# Minibinder design against an Aureobasidium NTF2-like protein

The target is an NTF2-like protein from Aureobasidium, possibly a single domain of it. Its site combines aromatic residues from helices, strands and loops with a stretch near its C-terminus. The structures and binding effects described here come from computation, and none has been measured.

Target sequence: MTTSPSTHSFQDDQDFRRISWSWAKAYDTKDWALLRSICAPTVQWLYNSLNAQFVDKQMTIDEYVEEMSAMTGLGDPRLSTQHLLGAVVFEEVVFNGQCYIVGDWQAQASHRRILANGEVRVWDGFSYVRHYYARDVNHKWQLAGVQPHTVLISDGHPGLVLGKFD

Starting 88-residue binder: GRELRRRLDRLARWLRDNPDADDDEKVDRMFDLLDDALDNPSLSDAEIRDAVFELQQAVGDPDVFWRVIQRAAVNSKNSLPVRRFYPF

## Contacts from helices 3 to 5 and the tail

The first candidate, Q57V + V74S + K77L, is computed to be strongly unfavorable. Binder Gln57 in helix 3 rests against target Lys164, while Val74 only grazes target Gln53 and Lys77 has no stable partner. The variant cannot be placed reliably, so no single mutation can be blamed.

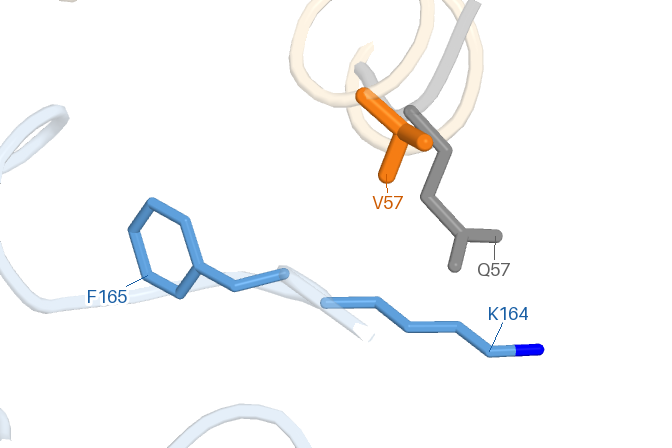
Q57V beside target Lys164 and Phe165, with the old side chain gray, the new one orange and target residues blue. Only one of the repeated predictions is pictured each time, with dashes for its possible hydrogen bonds; a bond that most other predictions lack is treated as absent in the text.

P62M alone is computed to be highly unfavorable. Binder Pro62 in helix 4 lies against target Arg121 and Leu160, and with methionine the binding mode becomes uncertain. Proline's compact, rigid ring may help shape this contact.

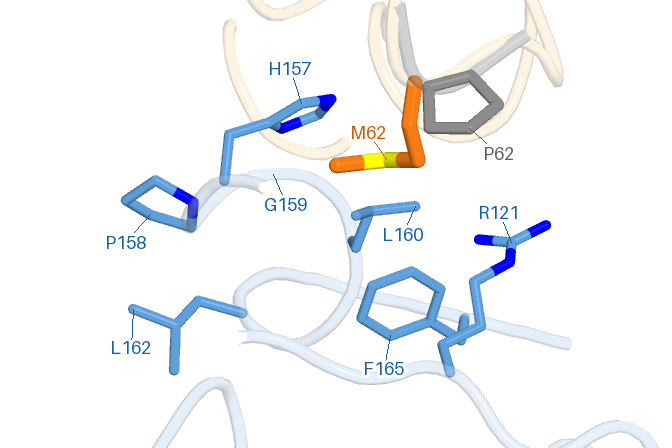
P62M overlaid on the earlier pose, near target Arg121, His157 and Leu160.

For S76L + F88M, the computed effect is also very unfavorable. Binder Ser76 merely brushes target Gln53, but the terminal Phe88 packs against target Trp123 and hydrogen-bonds through its backbone to Tyr47. No dependable pose emerges, possibly because methionine lacks the flat aromatic face.

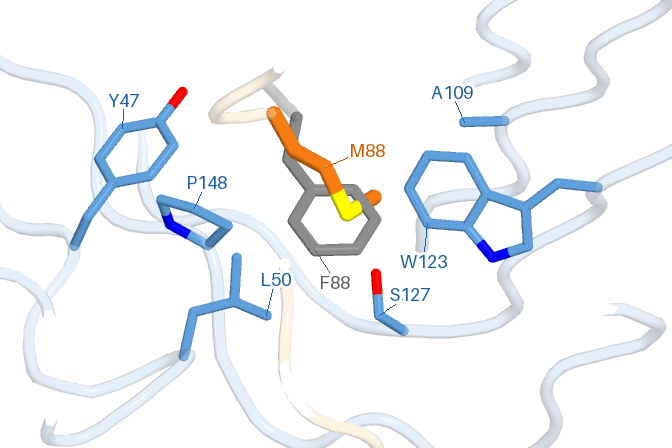
F88M among target Tyr47, Leu50, Trp123 and Pro148.

F53Y + S76L + S79Q is computed to be strongly unfavorable, again without a credible complex. Binder Phe53 sits against target Thr72, Gly163 and Lys164, and binder Ser79 hydrogen-bonds to the target's Gln53 backbone. All the replacements are larger, so crowding is plausible.

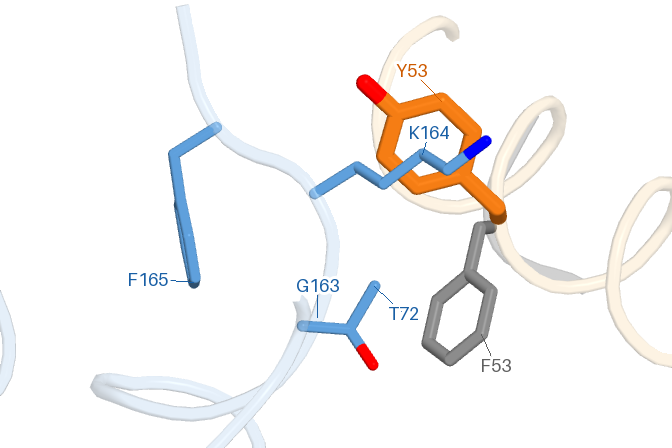
F53Y overlaid on the earlier pose, near target Thr72, Gly163 and Lys164.

With A73I + S79T + F85V, the computed result is heavily unfavorable. Binder Ala73 skims target Asn51 and Gln53, and binder Phe85 covers target Leu162 and Gly163. The variant finds no convincing pose. Its new side chains are all beta-branched, which may suit these helices poorly.

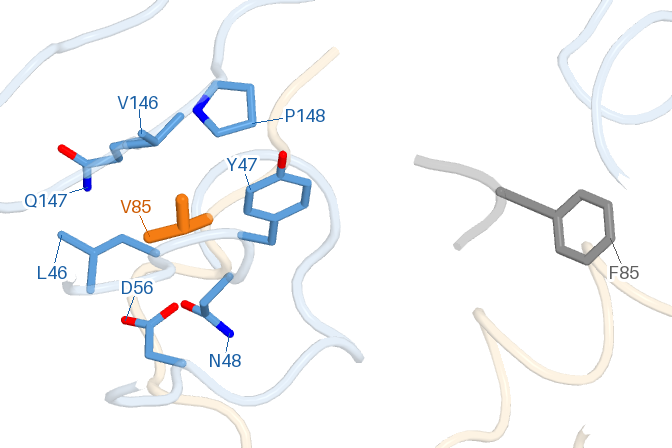
F85V overlaid on the earlier pose, with target Leu46, Tyr47 and Pro148.

## Helix 5, the tail and the periphery

D35L + A72V + R84I is computed to be favorable and becomes the running best. Binder positions 35 and 72 have no lasting target contact before or after. In helix 5, Arg84 gives up a salt bridge with target Glu67, and isoleucine packs against target Thr72 instead. Binder Arg83 gains packing on Glu67. A nonpolar side chain may suit position 84, although its contribution is not isolated.

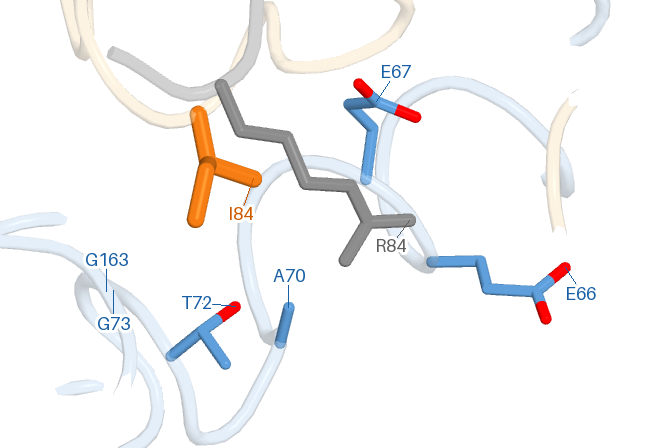
R84I near target Glu67, Ala70 and Thr72.

N40D is computed to be neutral and is not kept. Neither side chain engages the target from this binder loop, and the loss of binder Arg83's packing on target Glu67 carries no evident cost.

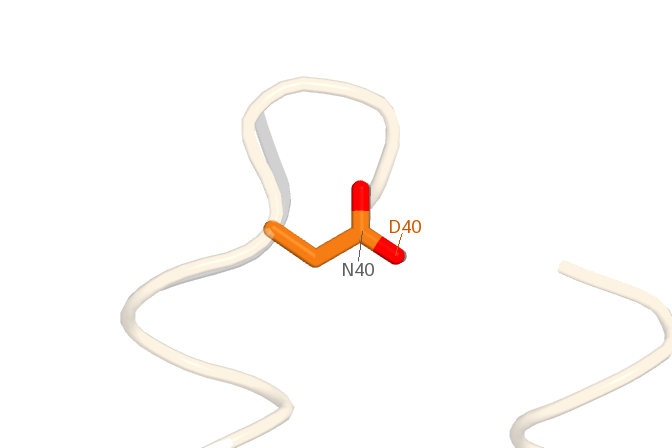
N40D, with no target residue close enough to draw.

The pair V74F + F88K is computed to be very unfavorable. In the running best, binder Val74 still only grazes target Gln53. Phe88 nestles against target Ala109, Trp123 and Pro148, with its backbone bonded to Tyr27 and Tyr47. The variant has no trustworthy pose, and putting a charge in that largely nonpolar pocket is a likely cause.

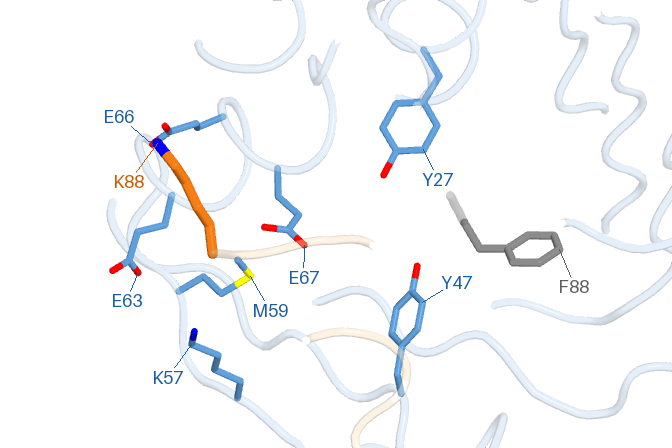
F88K overlaid on the earlier pose, with target Tyr27, Tyr47 and Glu67.

D17N + Y86I, computed to be favorable, takes over as the running best. Binder position 17 stays off the interface. Tyr86 in the tail had packed against target Tyr47, Leu50 and Phe54, with a backbone hydrogen bond to Tyr47, whereas isoleucine meets Trp45, Tyr47 and Glu67. Binder Arg83 moves toward target Phe54 and away from the like-charged Lys57, and the binder's Gly60 backbone bonds to target Arg121. The smaller side chain may allow this resettling, but it is not tested alone.

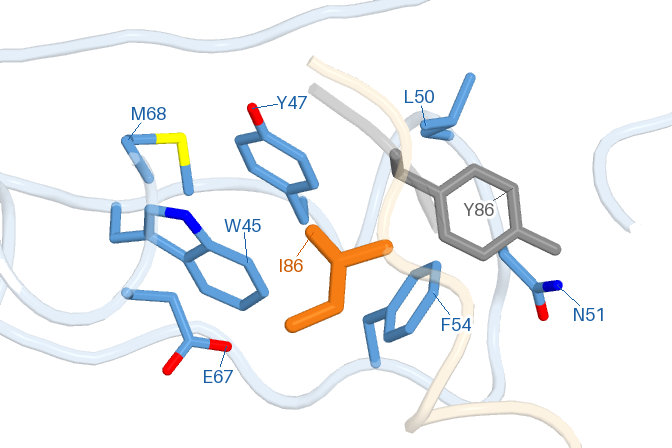
Y86I among target Trp45, Tyr47, Phe54 and Glu67.

P81I is computed to be favorable and joins the running best, though neither residue steadily touches the target. The pose shifts: binder Ala73, Val74 and Val82 gain packing on target Phe54, Gln53 and Trp45, respectively. Binder Gly60 and Pro62 lose target Arg121, and binder Gln56 loses a bond to target Gly159. The effect seems indirect, perhaps because removing proline lets helix 5 settle differently.

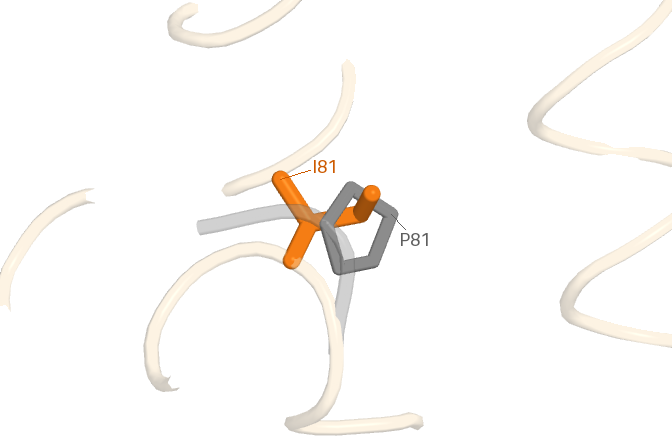
P81I with the old binder overlaid on the new pose and no target residue close enough to draw.

## Helix 4 and its neighbors

On its own, W66M is computed to be strongly unfavorable. Binder Trp66 lies against target His157 and Pro158, while methionine touches His157 and Gly159 in a shifted pose. Binder Asp63 loses its hydrogen bond to His157, and the new packing by Ala73 and Val74 disappears. Fresh contacts from binder Gln56, Gln57 and Pro62 do not compensate, suggesting that the broad indole ring holds helix 4 in place.

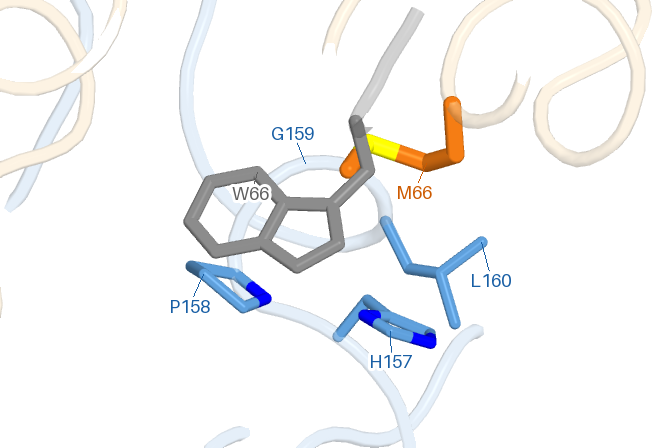
W66M beside target His157, Pro158 and Gly159.

The computed effect of V68A is neutral, so valine stays. Neither residue at this helix 4 position makes a steady target contact.

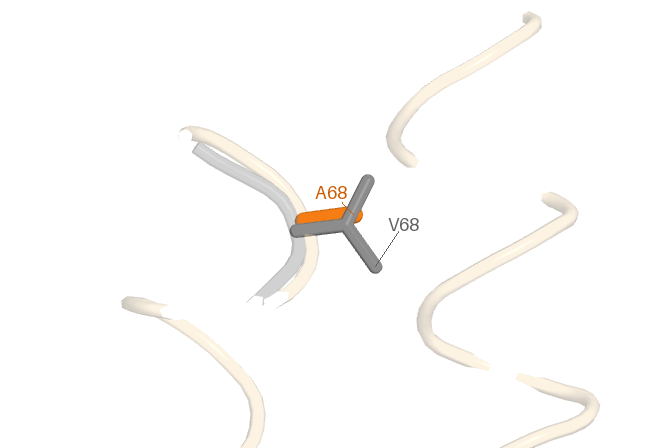
V68A, with no target residue near enough to show.

P62A + V82F + F85I is computed to be highly unfavorable. Binder Ala62 retains the contact with target Leu160. In helix 5, Phe82 keeps target Phe54 but trades Trp45 for Gln53, and Ile85 barely reaches target Leu162, against which Phe85 had packed. Binder Arg83 also loses target Lys57 and Met59. Poorer seating of helix 5 could explain this, though losing proline may matter too.

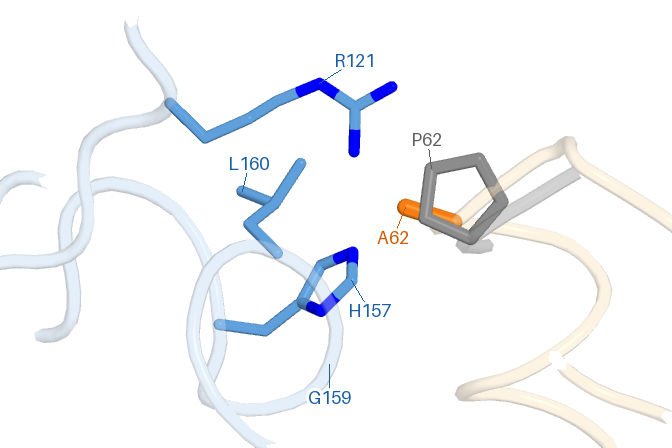
P62A near target Arg121, His157 and Leu160.

For P62E + K77Y, the computed outcome is very unfavorable, and the pose is unresolved. Binder Lys77 had only brushed target Val55, while glutamate brings a charge to the position where Pro62 meets target Leu160. Every replacement of Pro62 has accompanied a large predicted loss, hinting that the ring itself matters.

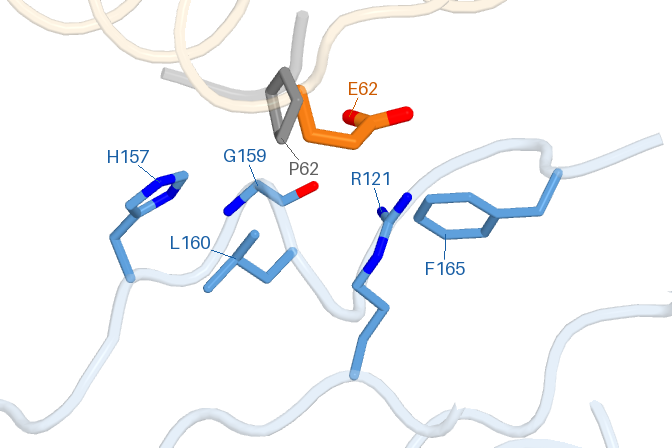
P62E near target Arg121, Leu160 and Phe165.

## Helices 5 and 3

R83N + F85Y is computed to be neutral and is set aside. Binder Arg83 packs against target Trp45, Lys57, Met59 and Glu67, forming a salt bridge with Glu67, whereas asparagine only skims Phe54. Binder Tyr85 keeps target Leu162 and adds Gly163. Contacts with target Arg121 and Phe165 are gained, while packing by binder Ala73, Val74 and Val82 is lost. These changes may cancel, as may the loss of the salt bridge and relief from repulsion by Lys57.

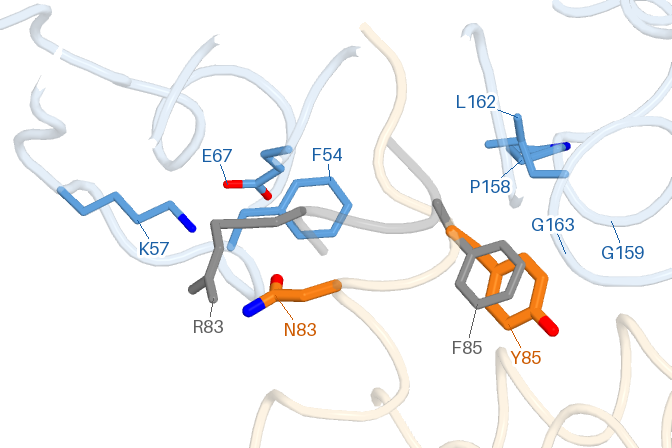
R83N and F85Y with target Phe54, Lys57, Glu67, Leu162 and Gly163.

Q56I + Q57D + W66I is computed to be strongly unfavorable, with no reliable placement. Binder Gln56 hydrogen-bonds to the backbone of target Leu162 and Lys164, which isoleucine's side chain cannot do. The candidate also replaces Gln57 beside target Lys164 and removes the Trp66 ring, so the causes cannot be separated.

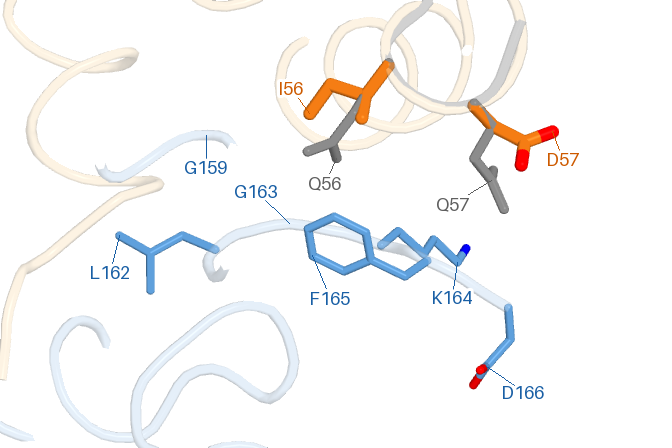
Q56I and Q57D overlaid on the earlier pose, beside target Leu162, Gly163, Lys164 and Phe165.

## What the target wants

The overall best carries D17N + D35L + A72V + P81I + R84I + Y86I. It is computed to be far more favorable than the start, with a confidently modelled interface.

Final sequence: GRELRRRLDRLARWLRNNPDADDDEKVDRMFDLLLDALDNPSLSDAEIRDAVFELQQAVGDPDVFWRVIQRVAVNSKNSLIVRIFIPF

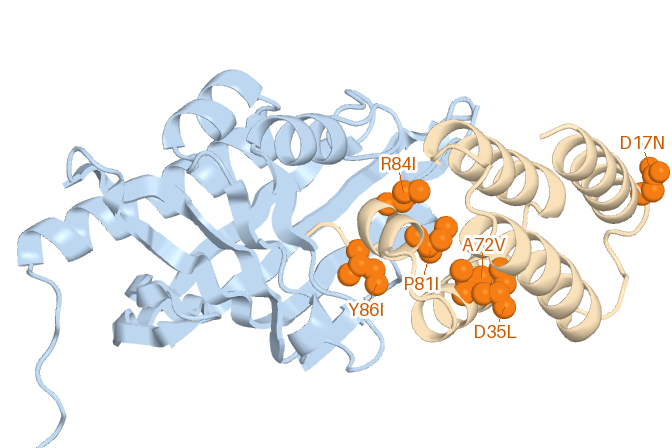
The whole final complex, with the target pale blue, the binder pale orange and side chains that differ from the start as orange spheres.

The predictions favor keeping binder Pro62 against target Leu160 and Trp66 against target His157 and Pro158, each supported by a single mutation. They also favor isoleucine over proline at binder position 81.

Evidence from combined mutations is less direct. It favors an aromatic Phe88 beside target Tyr47, Leu50 and Pro148, an aromatic ring at binder position 85 over target Leu162, and isoleucine at binder positions 84 and 86. The modelled interface also uses binder Phe53 against target Thr72, Gly163 and Lys164, Val82 against target Trp45 and Phe54, and hydrogen bonds from Gln56 to the target backbone and from Asp63 to target His157.

Salt bridges to target Glu67 appear negotiable. The predictions argue against replacing Pro62, shrinking Trp66, or putting a flexible or charged side chain at binder position 88.